# Substitutions in a minibinder against a DUF2690 domain-containing protein

A lone histidine lay among the glutamates and aromatic residues of the strands at this site, which also took in several loops and a helical stretch near the N-terminus. The target was a DUF2690 domain-containing protein from Streptomycetaceae, possibly a single domain of it. All structures and binding effects described here were computed, and none was measured in a laboratory.

Target sequence: MKRGPMPSIVRSAAKIGAASLMALSAVALSSGSAQANTYPYDGADPASTYCGGTTSTPYSSTLTWGDGSYAGTVYLRYNSGCRTVWAKIVLASPQDACGNASAGMACAEAVVHRNDDGAEMSCYVPQGATSCYTAMLNDANMSSHAEGFLDTAYGTRYAQTSDY

Starting minibinder, 82 residues: DFYPLERYRDVFPKDVLEFLEYVRDNFDDFPSYFYYSDGNVRIRVRRPANGRVYRIIIELRNGRRFLVRIYRDGRIRVEELQ

Co-folded model of the target and the binder:
Amino acid sequence: MKRGPMPSIVRSAAKIGAASLMALSAVALSSGSAQANTYPYDGADPASTYCGGTTSTPYSSTLTWGDGSYAGTVYLRYNSGCRTVWAKIVLASPQDACGNASAGMACAEAVVHRNDDGAEMSCYVPQGATSCYTAMLNDANMSSHAEGFLDTAYGTRYAQTSDY
Amino acid sequence: DFYPLERYRDVFPKDVLEFLEYVRDNFDDFPSYFYYSDGNVRIRVRRPANGRVYRIIIELRNGRRFLVRIYRDGRIRVEELQ
Repeated sequence: MKRGPMPSIVRSAAKIGAASLMALSAVALSSGSAQANTYPYDGADPASTYCGGTTSTPYSSTLTWGDGSYAGTVYLRYNSGCRTVWAKIVLASPQDACGNASAGMACAEAVVHRNDDGAEMSCYVPQGATSCYTAMLNDANMSSHAEGFLDTAYGTRYAQTSDY
Repeated sequence: DFYPLERYRDVFPKDVLEFLEYVRDNFDDFPSYFYYSDGNVRIRVRRPANGRVYRIIIELRNGRRFLVRIYRDGRIRVEELQ
């Protein structure tokens, strides 16, 4: 049930999207300069895509528990052959059931975000596992970063890398 | 921990507060991904696949960045990012 009129930010975003049905709260919105599918490597799996070049980690950022102790690392990965980025998250210990008593909550997630158009790819660490990696985004002549989320009983821990 | 959005009137511009209220009030109907940018604000919205919380990153013109969590029951938590 809606509590008020559609705000200007939502209306402005809807002007750029395909607006076949203006009940946009039920459909995906696009905003800014974001457009799907202009880059052939967007969405490709870095493990199964031949890129050549060198794969590296330009930046990383640490996730900490509430007491400051180490919980994991999020990595911004890059390949110079495809000129693509993706995110990887590695946890210090296997992923436990998320949300304590609440079922269905993802415990850890990595996201790669492209600043130029807002494109993103994400992955969730499966229960019992320690890591995941996302699909690629083109980063040629563009700027991106990785983010890590770790849900805990006391809230979500967050880390973000520098842009590359 | 959790405060009503009215507590952030001196932090967020009015149009941003109205946006956050809209997401809160339309939790089940708002998209799981939303991006908006103009000269005053950049807003990135994600609702993870579990569907229990929106995670909204807001960057203001003054360079301050915030992680806003909006839960299905209407609770809101705001954390400033470094």

Each trial applied substitutions to the template, meaning the best design so far. The first template was the starting design, which could not be placed reliably on the target.

## Trial 1: aspartate 25 to leucine, arginine 46 to aspartate

Computed binding went down with this pair, in helix 2 and strand 2, and it was discarded. Neither design had a trustworthy pose, so contacts offered no explanation.

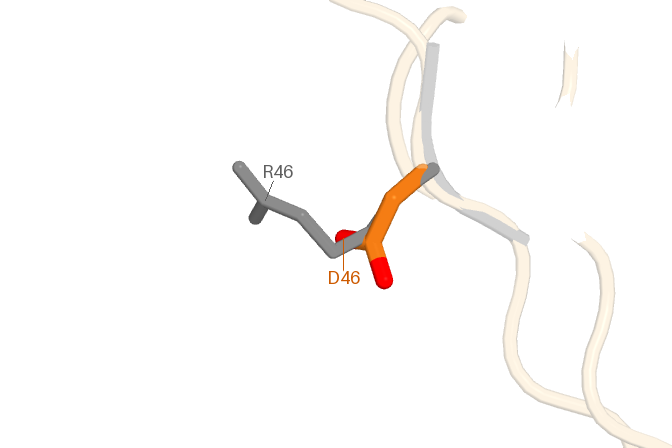
Arginine 46 to aspartate, with the old binder overlaid on the new pose; old side chains are gray, new ones orange and target residues blue, though none is near enough to appear here. In every panel, a dashed line is a polar contact in that particular model; the text counts only contacts that most of the models share.

## Trial 2: asparagine 50 to serine, isoleucine 57 to arginine, tyrosine 71 to methionine

This variant, altered in a loop and strands 3 and 4, was a poorer predicted binder. Its placement was also uncertain, and the starting design remained the template.

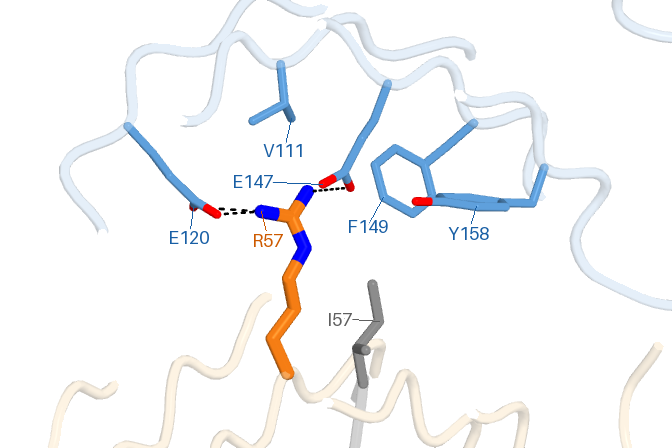
Isoleucine 57 to arginine, with target Val111, Glu120, Glu147, Phe149 and Tyr158.

## Trial 3: proline 48 to serine, arginine 52 to phenylalanine, glutamate 79 to leucine

The design was predicted to bind more tightly and became the template. A defined pose emerged, with loop residue Phe52 against target Gly99 and Asn100, and Leu79 of strand 5 against target Thr156. Ser48 only grazed target Glu109. Trading two charges for hydrophobic side chains may have eased their burial, although no substitution was tested alone.

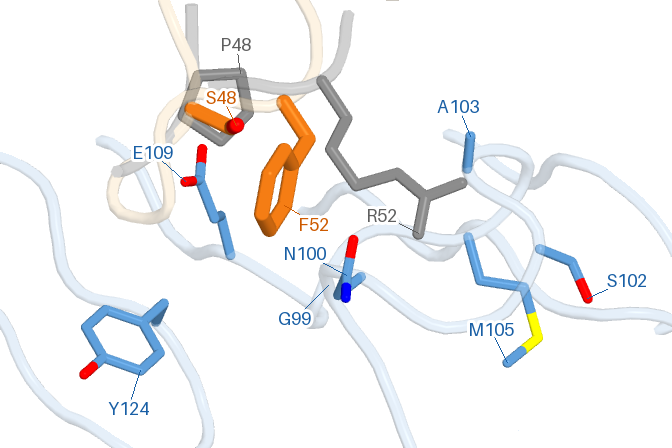
Arginine 52 to phenylalanine and proline 48 to serine, with target Gly99, Asn100, Glu109 and Tyr124.

## Trial 4: phenylalanine 19 to leucine, asparagine 50 to serine, isoleucine 57 to arginine

Computed binding was essentially unchanged, so the template stood. In a shifted pose, position 57 left target Phe149 and Tyr158 to meet His113 and form salt bridges with Glu120 and Glu147. Ser50 reached target Tyr124, while Leu19, in helix 2, kept target Ile9 but lost Val10. Gains and losses, here and elsewhere, apparently balanced.

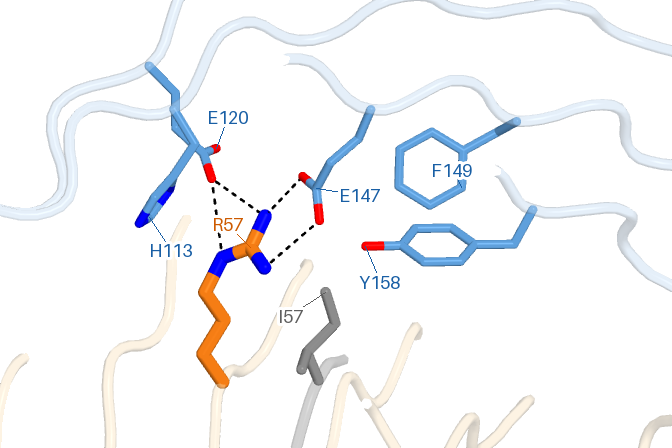
Isoleucine 57 to arginine, with target His113, Glu120, Glu147, Phe149 and Tyr158.

## Trial 5: phenylalanine 19 to leucine, isoleucine 57 to arginine, tyrosine 71 to methionine

This combination was a far better predicted binder, and all three substitutions were carried forward. Arg57 again paired with target Glu120 and Glu147, and now also hydrogen-bonded to His113. Leu19 rested on target Ile9, and Met71 gave up the tyrosine's hydrogen bonds to target Gly104 and Asp151. The pose moved, bringing binder Phe2 onto target Phe149, Thr156 and Tyr158.

Arginine's long, positive side chain suited the two carboxylates, yet it had brought no gain in trials 2 and 4. Any benefit therefore seemed to depend on the accompanying residues.

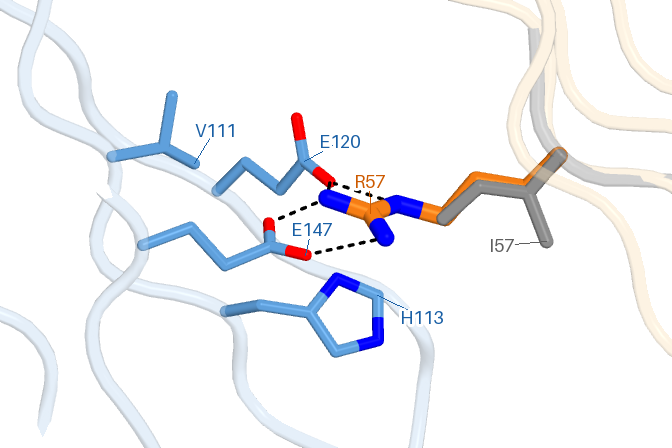
Isoleucine 57 to arginine, with the old binder overlaid on the new pose, beside target Val111, His113, Glu120 and Glu147.

## Trial 6: aspartate 29 to tryptophan, asparagine 50 to tyrosine, arginine 69 to tyrosine

Computed binding fell sharply, and the template was retained. The pose shifted and two salt bridges disappeared: from position 29 in helix 2 to target Lys2, and from position 69 in strand 4 to target Asp151. Tyr50 added packing on target Cys98, Gly99 and Cys107, which probably could not offset the missing charge pairs.

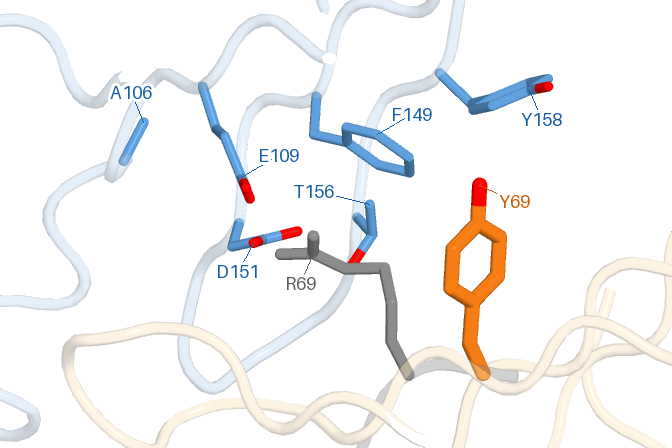
Arginine 69 to tyrosine, with target Glu109, Phe149, Asp151 and Thr156.

## Trial 7: proline 31 to leucine, phenylalanine 34 to tyrosine, tyrosine 36 to tryptophan

The variant was predicted to bind much more weakly and was set aside. Loop residue Leu31 reached target Ile16. In strand 1, Trp36 added target Ser8, while Tyr34 lost target Val10 and hydrogen-bonded to the Ile9 backbone. As the pose moved, binder Tyr22 left target Met6 and Pro7. The added bulk and polarity may have spoiled the fit against this largely nonpolar helix.

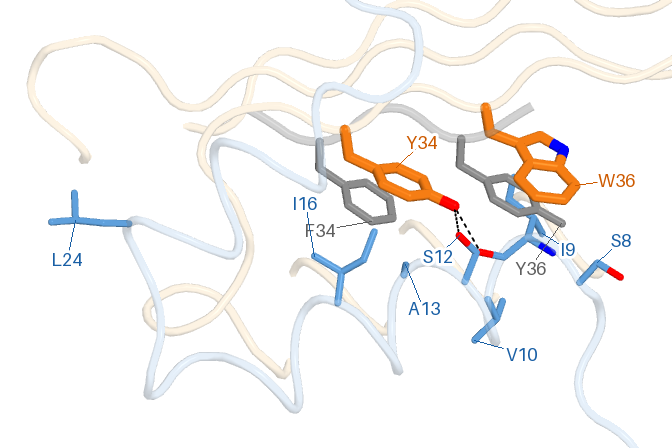
Phenylalanine 34 to tyrosine and tyrosine 36 to tryptophan, with target Ser8, Ile9, Val10, Ser12 and Ala13.

## Trial 8: asparagine 50 to serine, glutamate 59 to arginine

Computed binding went up, and both substitutions entered the template. Their own contacts did not explain why: Ser50 lay against target Tyr124 as the asparagine had, and position 59, in strand 3, made no lasting contact in either form. Elsewhere, binder Phe52 gained target Cys98, and binder Arg69 gained a salt bridge to target Glu109 and packing on Asp151. A more positive binder may have suited these acidic strands.

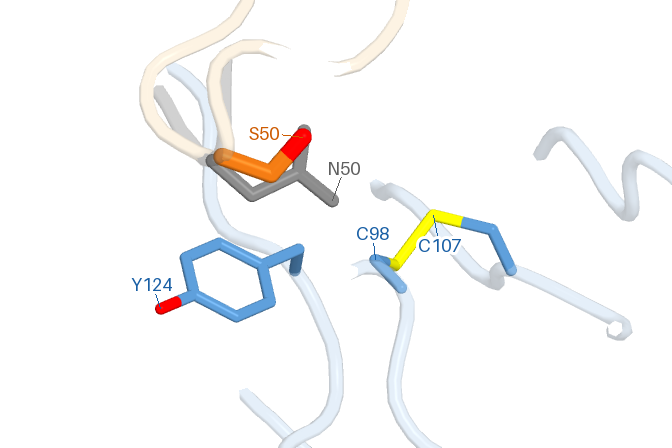
Asparagine 50 to serine, with target Cys98, Cys107 and Tyr124.

## Trial 9: tyrosine 35 to phenylalanine, arginine 47 to leucine, arginine 75 to aspartate

A much poorer predicted binder resulted, and it was not kept. Positions 35 and 47 had no persistent partner before or after. In strand 5, Asp75 lost the arginine's hydrogen bond to the backbone of target Ala153. That loss, or the reduced positive charge, could have been responsible.

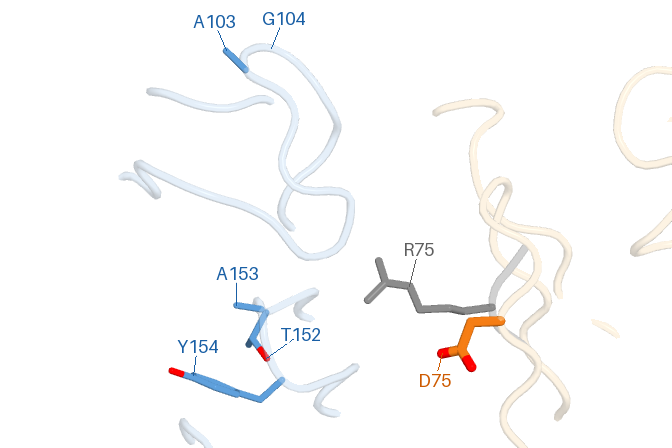
Arginine 75 to aspartate, with target Thr152, Ala153 and Tyr154.

## Trial 10: asparagine 26 to leucine, arginine 55 to methionine

Computed binding dropped steeply, leaving the template in place. Arg55, in strand 3, had bridged target Glu109 and Glu120 while lying on Val111 and Phe149. In the shifted pose, methionine merely brushed Phe149. Position 26 was marginal either way, making the missing arginine the likelier cause.

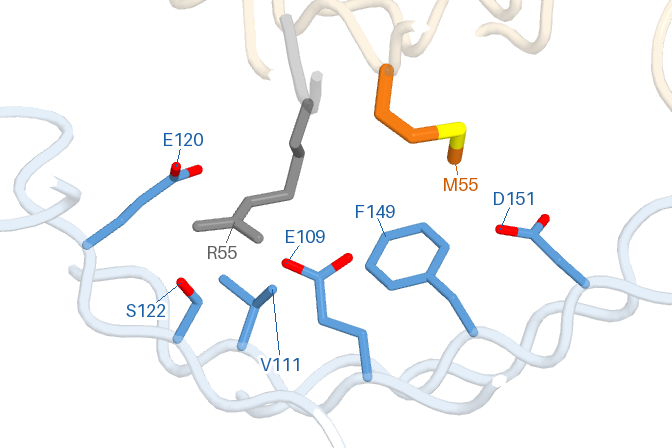
Arginine 55 to methionine, with target Glu109, Val111, Glu120 and Phe149.

## Trial 11: aspartate 1 to glutamine, aspartate 28 to tryptophan, arginine 57 to serine

This design was predicted to bind far more weakly and was rejected. It no longer had a reliable pose. Both binder aspartates had been peripheral, whereas Arg57 had held target His113, Glu120 and Glu147, a role that short, neutral serine presumably could not fill.

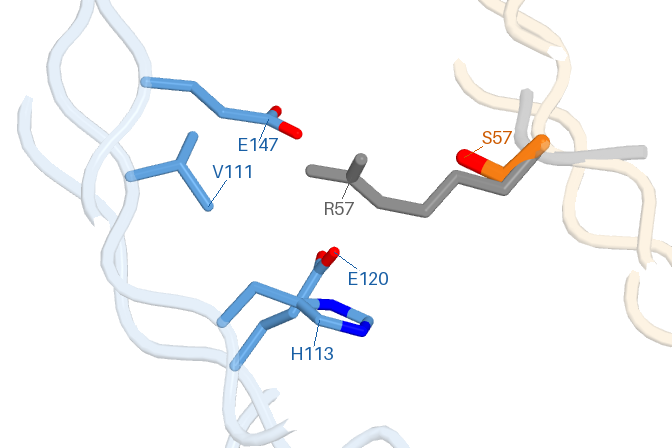
Arginine 57 to serine, with target Val111, His113, Glu120 and Glu147.

## Trial 12: phenylalanine 2 to tyrosine, phenylalanine 34 to tryptophan, phenylalanine 52 to leucine

Predicted binding was much weaker, and the template kept its phenylalanines. They had covered three target patches: Phe2 around Phe149, Phe34 around Ile9, and Phe52 at Cys98 and Gly99. The variant could not be placed with confidence, so which replacement mattered was unclear.

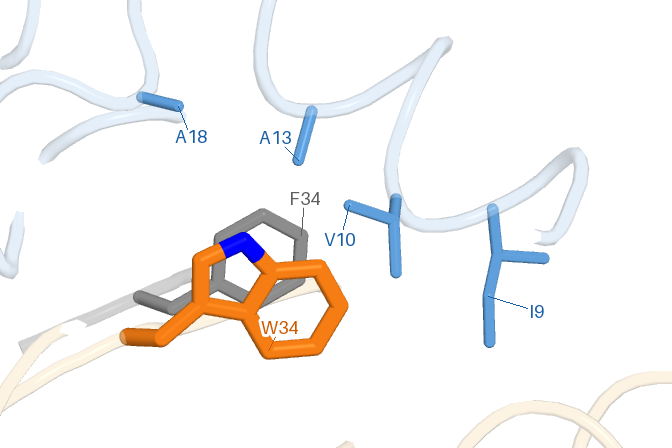
Phenylalanine 34 to tryptophan, with target Ile9, Val10, Ala13 and Ala18.

## Trial 13: tyrosine 33 to valine, leucine 79 to tyrosine

The pair made a far poorer predicted binder and was dropped. Direct contacts explained little, since position 33 still skimmed target Ala28 and position 79 still met target Tyr158. The effect may have been indirect: binder Tyr36 lost its packing on target Ser12, as did binder Arg69 and Met71 on target Asp151.

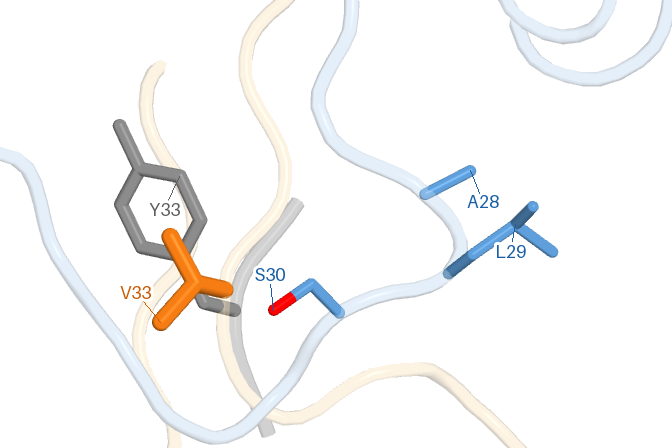
Tyrosine 33 to valine, with target Ala28, Leu29 and Ser30.

## Trial 14: serine 32 to leucine, arginine 46 to leucine, arginine 77 to histidine

Computed binding went down a long way, and the template was unchanged. Leu46 forfeited a salt bridge to target Glu120 and a hydrogen bond to the Gly118 backbone. His77, in strand 5, lost hydrogen bonds to target Thr152 and Thr156. Position 32 had little contact to lose, so the arginines' reach and polar groups probably mattered more.

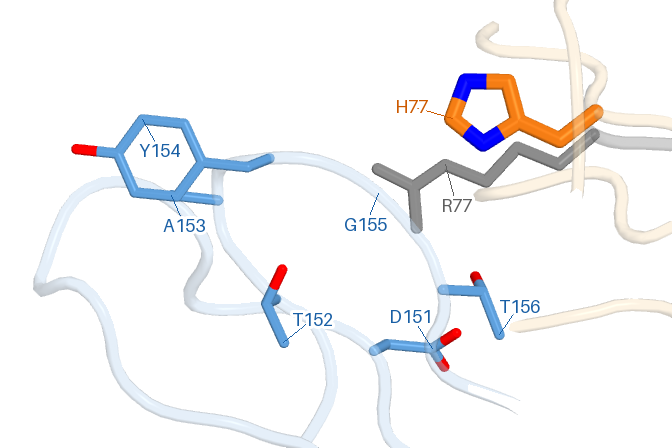
Arginine 77 to histidine, with target Thr152, Gly155 and Thr156.

## Trial 15: tyrosine 3 to leucine, leucine 19 to phenylalanine, arginine 57 to isoleucine

The result was a much poorer predicted binder, which was discarded. No dependable pose remained. Binder Tyr3 had lacked a stable contact, and the other substitutions undid part of trial 5. Isoleucine's inability to pair with the target glutamates was a plausible cause, although extra bulk beside target Ile9 could have contributed.

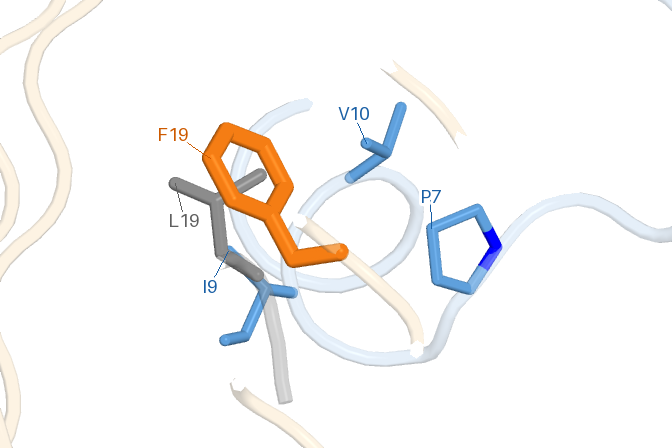
Leucine 19 to phenylalanine, with target Pro7, Ile9 and Val10.

## Trial 16: asparagine 26 to glutamine, arginine 46 to lysine, arginine 57 to tyrosine

This variant was predicted to bind far more weakly and was not adopted. Its placement became uncertain, as with each earlier removal of Arg57. Lysine preserved the charge at position 46, but tyrosine could not form salt bridges to target Glu120 and Glu147, which again implicated position 57 without isolating it.

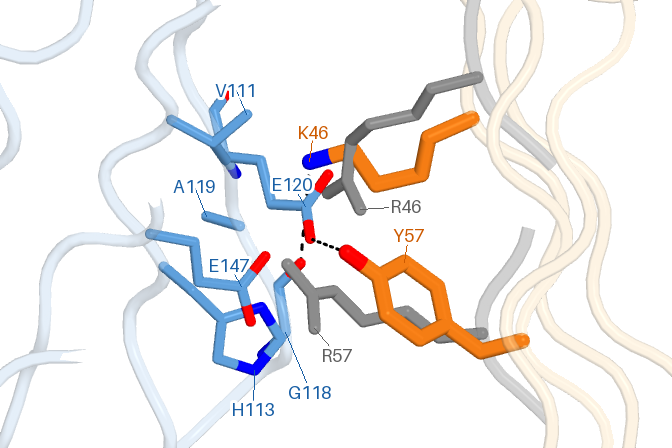
Arginine 57 to tyrosine and arginine 46 to lysine, with target His113, Gly118, Glu120 and Glu147.

## The final design and what the predictions favored

The best design came from trial 8 and combined its substitutions with those of trials 3 and 5. It was a far better predicted binder than the start, with a confidently modelled interface.

Final sequence: DFYPLERYRDVFPKDVLELLEYVRDNFDDFPSYFYYSDGNVRIRVRRSASGFVYRIRIRLRNGRRFLVRIMRDGRIRVLELQ

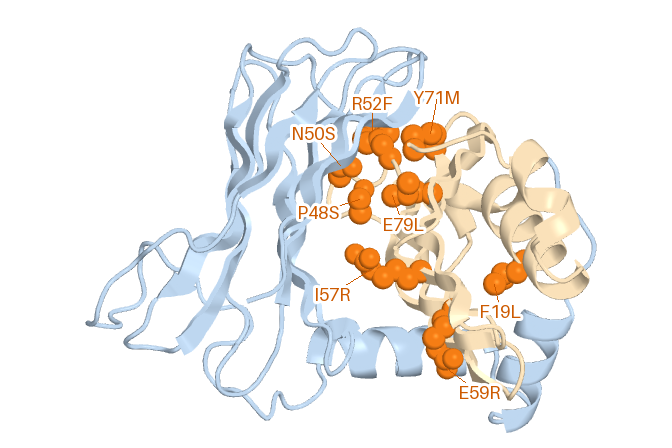
The final complex, with the target pale blue, the binder pale orange and side chains differing from the start as orange spheres.

The predictions favored a binder sheet rich in arginine facing the target's acidic strands. Binder Arg57 engaged target His113, Glu120 and Glu147, while binder Arg46, Arg55 and Arg69 between them paired with target Glu109, Glu120 and Asp151. Binder Arg75 and Arg77 hydrogen-bonded to the target backbone at Ala153 and Thr152.

Around these charges, hydrophobic and aromatic side chains were favored. Binder Phe2, Leu67 and Leu79 covered the target's Phe149 and Tyr158 patch, and binder Phe52 lay on target Cys98 and Gly99. Binder Leu19, Tyr22, Phe34 and Tyr36 held the target's N-terminal stretch around Ile9.

The predictions disfavored exchanging the interface arginines for neutral or acidic residues, and enlarging the aromatics at positions 34 and 36, even where new contacts formed. Because every trial combined substitutions, these preferences for individual positions remained inferences.